Student: The target is riboflavin kinase from Gemmatimonadota, possibly just one domain of it: MTAMLPQEFRGKVVSGDGRGRQIGFPTANIDVADQQLSAIKCGVYDARVSRLGEEFVAIANLGRRPTFDGEQLRLEVHLLDFSCDLYGAEVDVLLLSHLRDEQAFEAVDALSTQIRADIVEVRKRQTIEGGGQSQ

The starting nanobody, numbered sequentially along its chain, is: QVQLVESGGGLVRPGGSLRLSCAASGSISRFLLMGWYRQAPGKQRELVARILDYGSTSYADSVKGRFTISRDNAKNAVYLQMNSLKPEDTAVYYCNARDRRRLSVQYWGQGTQVTVSS

The predicted pose of the binder on its target:
Amino acid sequence: MTAMLPQEFRGKVVSGDGRGRQIGFPTANIDVADQQLSAIKCGVYDARVSRLGEEFVAIANLGRRPTFDGEQLRLEVHLLDFSCDLYGAEVDVLLLSHLRDEQAFEAVDALSTQIRADIVEVRKRQTIEGGGQSQ
Amino acid sequence: QVQLVESGGGLVRPGGSLRLSCAASGSISRFLLMGWYRQAPGKQRELVARILDYGSTSYADSVKGRFTISRDNAKNAVYLQMNSLKPEDTAVYYCNARDRRRLSVQYWGQGTQVTVSS
């Protein structure tokens, strides 16, 4: 049931629970209809985010999150090298390829370690040609 | 000034094989994503196969197991090996590439006709 990548999603940045910011990896939650997301396997993806003609290398997480009335698919992105608040902005998210399945973490240190590894891998995958030292 | 040029199309009987080539005017390492699309008469253009420069590939369900996309940086080209061809594969095939620096910038070839007919 995995849709063919790349896939592009457009949505407004909405409020999340702020966990990424508290551990040093701010995330933007993207308001995208569940129907658009349901063909994509939950997991962590390398991605590109576009806003107002600018593009950012990103890590995307597609997962199920509890809501008051059950569960909802949530698309969350972490933009590399970007720290400004995007609340309320319209963005385009392009999912490129699968990095890994979602994992439950017992401790913040384990989660932070995995996110740092994800960032290293995404930078390696999306390095600009012409002198990258990551290759 | 990026140019993509497809070749390798033609007329083939069902069950036959063709290998499409897409040559780029510059280094293909400038593209993070390359792929093949096809458009049959009266239908929308559809993505058939794509390859990221770090090796990840993806295929439309209709071609899985029959088609293989590959890239060769030394020859500056992307290929589509098409085996077990069916009349339903008849279409104009287009090469597409997306710039590494700005993925919204896409380049298209002129297309090459593939006709599968008994």
């Amino acid at each position: 049931m995995t849709a063919m990548l790349p896939q592009e999603f457009r949505g407004k940045v909405v409020s999340g629970d702020g966990r990424g910011r508290q551990i040093g990896f701010p995330t933007a939650n993207i308001d995208v209809a569940d129907q658009q997301l349901s063909a994509i396997k939950c997991g962590v993806y390398d991605a590109r985010v576009s806003r107002l003609g600018e593009e950012f290398v990103a890590i995307a997480n597609l997962g199920r999150r509890p809501t008051f009335d059950g569960e909802q698919l949530r698309l969350e992105v972490h933009l590399l090298d970007f720290s400004c608040d995007l609340y309320g902005a319209e963005v385009d998210v392009l999912l490129l390829s699968h990095l890994r399945d979602e994992q439950a973490f017992e401790a913040v240190d384990a989660l932070s370690t995995q996110i740092r590894a994800d960032i290293v891998e995404v930078r390696k995958r999306q390095t600009i040609e012409g002198g990258g030292q990551s290759q | 000034q990026v140019q993509l040029v497809e070749s390798g199309g033609g007329l083939v009987r069902p069950g036959g094989s063709l290998r499409l080539s897409c040559a780029a005017s510059g280094s293909i390492s400038r593209f993070l994503l390359m792929g093949w699309y096809r458009q049959a008469p009266g239908k929308q253009r559809e993505l058939v196969a794509r390859i990221l420069d770090y090796g990840s590939t993806s295929y439309a369900d209709s071609v899985k197991g029959r088609f293989t996309i590959s890239r060769d940086n030394a020859k500056n080209a992307v290929y589509l090996q098409m085996n077990s061809l069916k009349p339903e594969d008849t279409a104009v095939y287009y090469c597409n590439a997306r710039d590494r620096r700005r993925l919204s910038v896409q380049y298209w070839g002129q297309g090459t006709q593939v006709t599968v007919s008994s």

Where do they meet?

Tutor: The site spans target strands carrying Glu8, Arg48, Glu55, Leu94, Leu96 and Ser97, an N-terminal loop with Met4 to Pro6, and a helix running from Arg125 into a loop with Thr127 and Ile128. The binder's CDR2 reaches Met4, Ser97 and Arg125, while CDR3 covers Arg48, Glu55 and Thr127. Every structure and change in binding here is a prediction, not a measurement.

Student: What does L103W do in CDR3?

Tutor: Predicted affinity is about unchanged. Leu103 lies against the target's Arg48, Leu94 and Leu96. The larger tryptophan gives up Leu96 and reaches Glu8, Val49, Ser50 and Asp92, but the binder shifts and its Arg100 loses hydrogen bonds to Arg48 and Thr127. Gains and losses seem to cancel, and we keep the starting design.

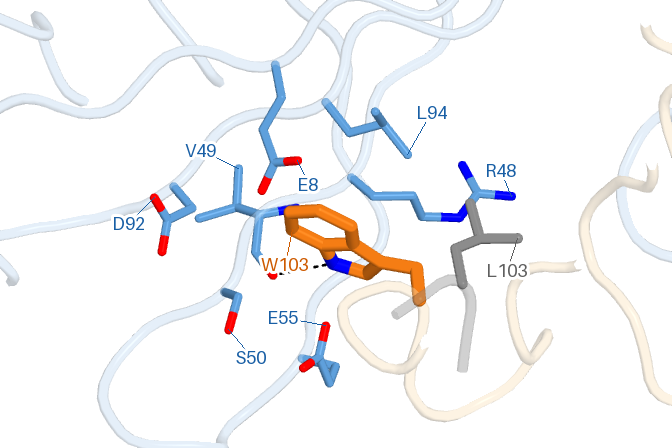
L103W beside Glu8, Arg48, Glu55 and Leu94, with the old side chain gray, the new one orange and target residues blue. In every panel, a dashed line is a polar contact in that particular model; some don't hold up in repeat predictions, and the text doesn't count them.

Student: And Y54T/S58A in CDR2?

Tutor: That variant is predicted to bind more weakly. Tyr54 hydrogen-bonds to the target's Asp46 and Ser97 and rests against Arg125, whereas the shorter threonine bonds only to the Gln126 backbone. The binder moves, and position 58 loses Met4. This trial cannot separate the swaps, and neither stays.

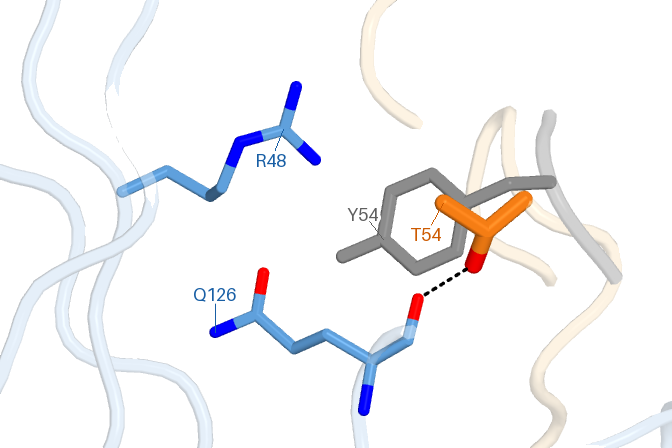
Y54T with target Arg48 and Gln126, the old binder superimposed on the new pose.

Student: How about S56N/L103A?

Tutor: Predicted affinity rises, making this the working design. Position 56 only grazes the target's Ser97, before and after. Ala103 keeps Arg48 and a backbone hydrogen bond to Glu55 but releases Leu94 and Leu96, which the binder's Arg98 and Leu32 respectively pick up. A small residue may let its neighbors settle, although either swap could be responsible.

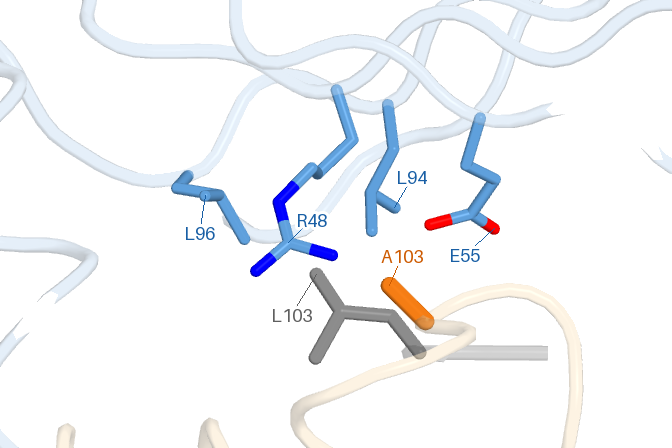
L103A with target Arg48, Glu55, Leu94 and Leu96.

Student: What happens with Y59I/A103D?

Tutor: Predicted affinity falls sharply, and no reliable complex emerges. Tyr59 in CDR2 hardly meets the target's Met4. Aspartate at 103 would put a negative charge near Glu55, so repulsion is plausible, but the tyrosine's loss could matter too.

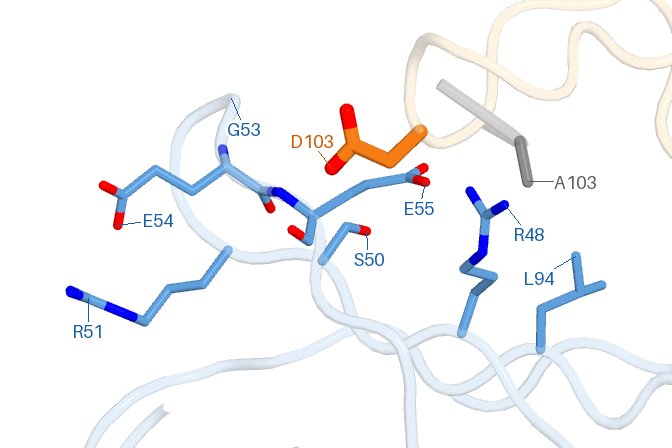
A103D superimposed on the earlier design's pose, near target Arg48, Glu55 and Leu94.

Student: What about R98Y in CDR3?

Tutor: It is predicted to bind far more weakly, again without a dependable placement. In the working design, Arg98 forms a salt bridge with the target's Glu8 and lies against Leu94. Tyrosine could offer packing but no positive charge, which suggests that the charge pairing matters.

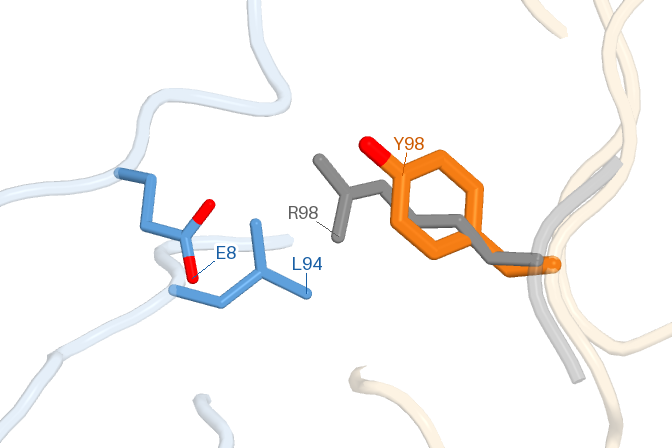
R98Y superimposed on the earlier design's pose, with target Glu8 and Leu94.

Student: And S58A/R100F?

Tutor: This one is predicted to bind more tightly and becomes the working design. Ser58 only brushes the target's Met4, while alanine's methyl group settles against that nonpolar side chain. Phe100 retains the backbone hydrogen bond to Arg48. Elsewhere, the binder's Arg30 gains a bond to Thr127, while its Arg102 and Ser104 lose theirs to Gly53 and Glu55. We cannot divide the credit from this trial alone.

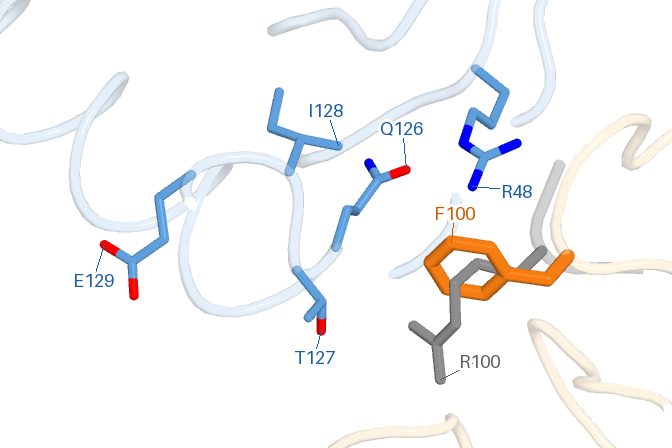
R100F among target Arg48, Thr127, Ile128 and Glu129.

Student: What comes of L52I/Y54T in CDR2?

Tutor: Predicted affinity is much lower. Leu52 rests on the target's Leu96, and isoleucine loses that contact. Thr54 touches Arg125 and Thr127 but lacks tyrosine's hydrogen bonds to Ser97 and Arg125. The binder's Leu33 and Arg50 also let go of Pro6 and Leu5, so the disturbance spreads.

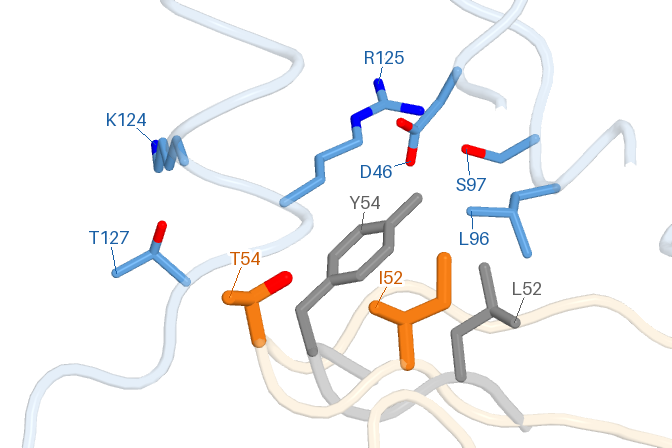
L52I/Y54T with target Leu96, Ser97, Arg125 and Thr127.

Student: And Y54T alone?

Tutor: Predicted affinity falls, though less than with the pair. Threonine still touches the target's Arg125, but both hydrogen bonds disappear. It has a hydroxyl too, so the likely problem is reach: tyrosine holds its hydroxyl at the end of a long, rigid ring.

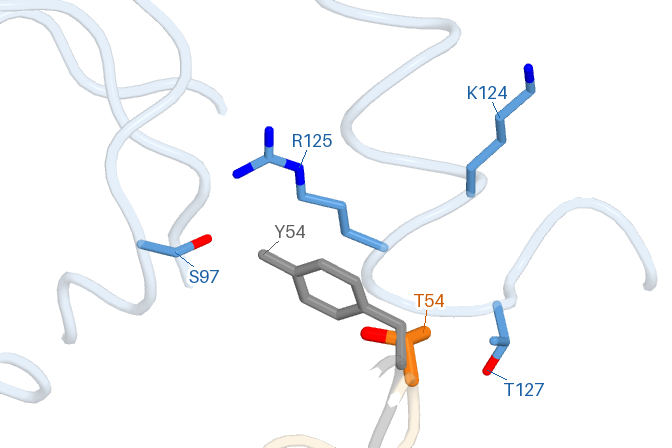
Y54T with target Ser97, Arg125 and Thr127.

Student: And L52I alone?

Tutor: It is also predicted to bind more weakly. Isoleucine keeps the target's Leu96, while the binder's Tyr54 trades its bond to Arg125 for one to Asp46. Branching closer to the backbone may nudge the loop, though the contacts don't clearly explain the loss. Leu52 stays.

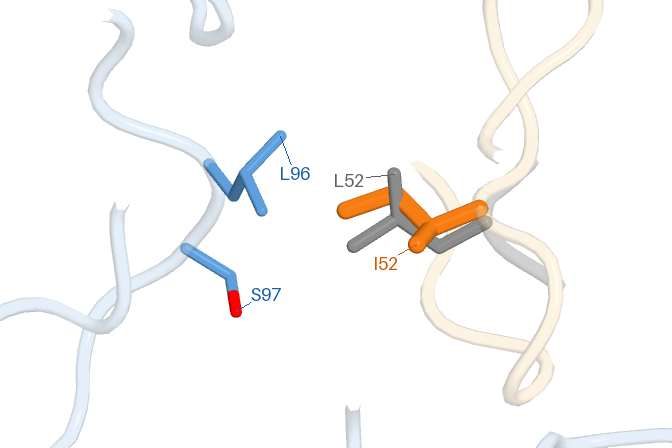
L52I with target Leu96 and Ser97.

Student: What does Y54D/A103L do?

Tutor: Predicted affinity drops steeply, with no credible pose to inspect. Aspartate might seem a match for the target's Arg125, but it lacks the ring and reach that tyrosine uses there and at Ser97. Leucine also restores bulk beside Arg48, so either swap could contribute.

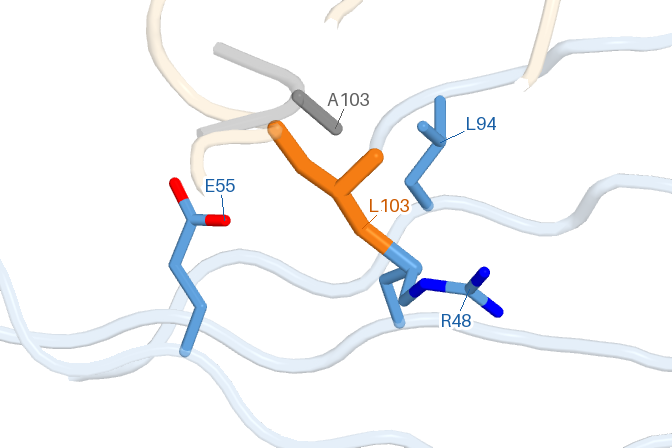
A103L with target Arg48, Glu55 and Leu94.

Student: How does D53Q/Y54F fare?

Tutor: It is predicted to bind much more weakly. Position 53 only skims the target around Thr127 with either residue. Phe54, lacking the hydroxyl, leaves Ser97 and Arg125 for Thr127 and Glu129, and the binder's Arg30 loses its bond to Thr127. The hydroxyl probably helps hold the ring in place, though D53Q may share the blame.

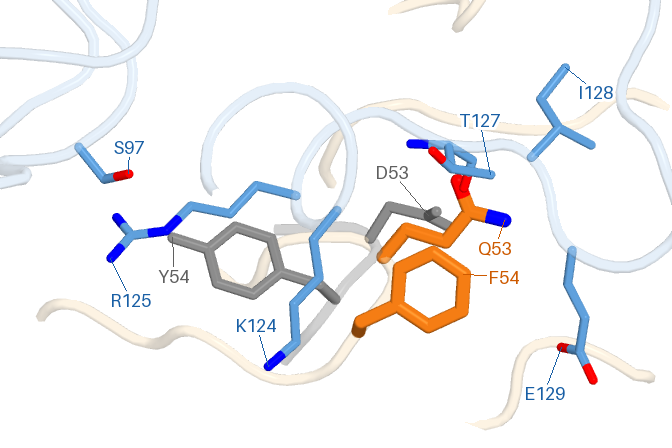
D53Q/Y54F with target Ser97, Arg125, Thr127 and Glu129.

Student: What about R50S/L52G?

Tutor: Predicted affinity is far lower, and the binder finds no convincing position. Arg50 in CDR2 hydrogen-bonds to the target backbone at Leu5 and Leu96 and lies against Pro6. Serine is probably too short to bridge them, and glycine has no side chain to cover Leu96. Their separate costs are unknown.

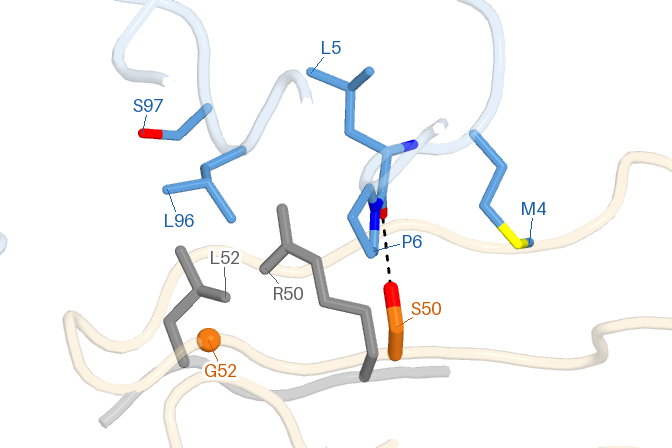
R50S/L52G with target Leu5, Pro6 and Leu96.

Student: And L52N/Y59V?

Tutor: Predicted affinity falls a long way. Polar Asn52 makes no lasting contact where leucine covers the target's Leu96, and the binder's Tyr54 loses its bond to Ser97. Position 59 remains marginal at Met4. The contacts point toward position 52, but Y59V could affect the nanobody's own structure.

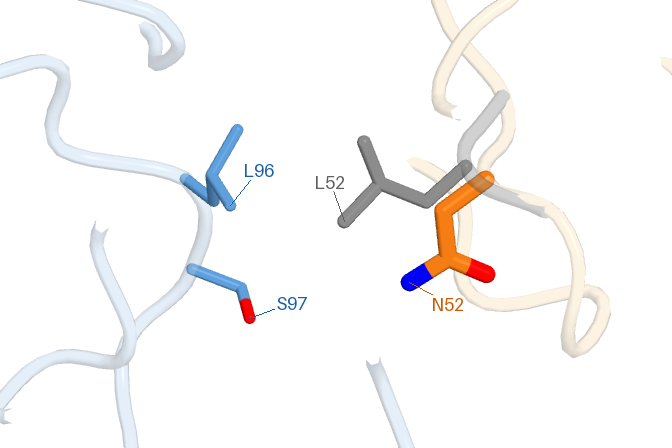
L52N with target Leu96 and Ser97.

Student: What happens with F100R/A103L?

Tutor: That variant is predicted to bind far more weakly. Arg100 adds contacts with the target's Thr127, Ile128 and Gly130, and Leu103 regains Leu94 and Leu96. However, the binder's Leu32 loses Arg48 and Leu96, and its Arg30 loses Thr127. New contacts at the swapped positions need not improve the whole interface.

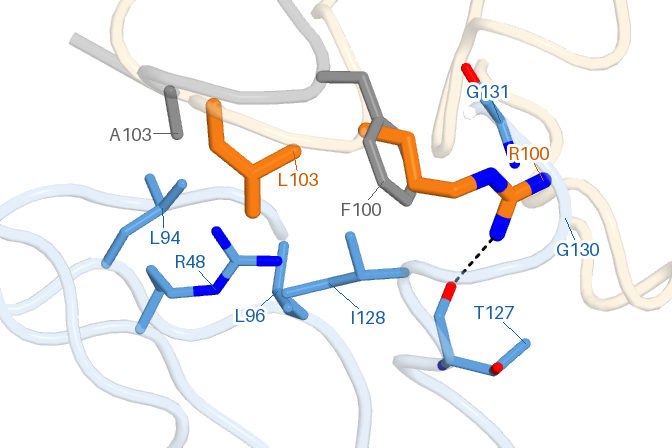
F100R/A103L with target Arg48, Leu94, Leu96, Thr127 and Ile128.

Student: And F100R alone?

Tutor: Predicted affinity is higher, so this becomes the working design. Arg100 keeps the backbone bond to the target's Arg48, takes over from the binder's Arg30 in bonding to Thr127, and lies along Ile128 and Gly130. Its flexible, polar-tipped side chain seems to suit this loop better than phenylalanine. The previous trial differs only by Leu103, which pins that loss on A103L.

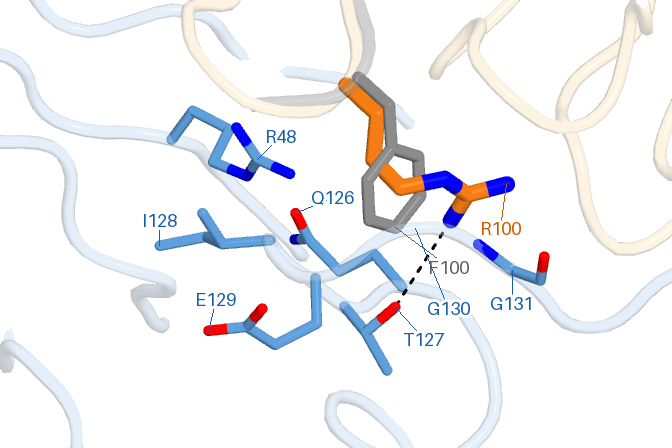
F100R with target Arg48, Thr127, Ile128 and Gly130.

Student: Which design comes out best overall?

Tutor: The one carrying S56N/S58A/L103A, which has a confidently modelled interface and is predicted to bind far more tightly than the start: QVQLVESGGGLVRPGGSLRLSCAASGSISRFLLMGWYRQAPGKQRELVARILDYGNTAYADSVKGRFTISRDNAKNAVYLQMNSLKPEDTAVYYCNARDRRRASVQYWGQGTQVTVSS

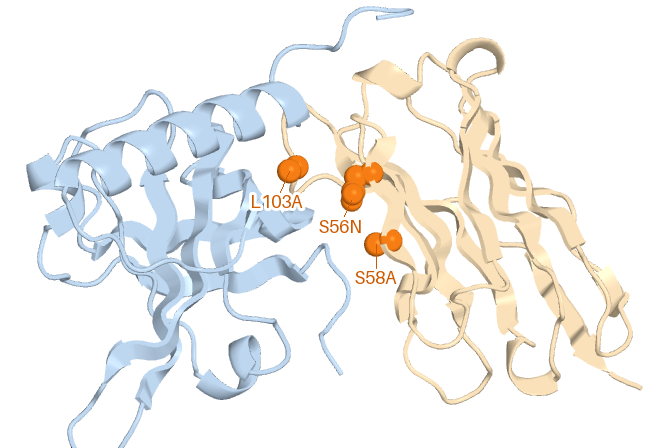
The whole final complex, with the target pale blue, the binder pale orange and side chains that differ from the start as orange spheres.

Student: So what does this target want from a binder?

Tutor: In CDR2, the predictions favor Arg50 reaching the target backbone at Leu5 and Leu96, leucine at 52 against Leu96, and tyrosine at 54 bonding to Ser97 and Arg125. They favor alanine at 58 against Met4: with Arg100 restored, S58A is all that remains of the S58A/R100F gain. The binder's Leu32, Leu33 and Leu47 supply further nonpolar packing, while Asn56 is never tested alone.

In CDR3, they favor Arg98 paired with the target's Glu8, Arg100 along Thr127 to Gly130, and a small alanine at 103 beside Arg48. They argue against shortening Tyr54, replacing Leu52 even with isoleucine, trading Arg98 for tyrosine, or restoring leucine at 103. Removing the Tyr54 hydroxyl, shortening Arg50 and placing an acid at 103 also look unfavorable, though those swaps appear only in pairs.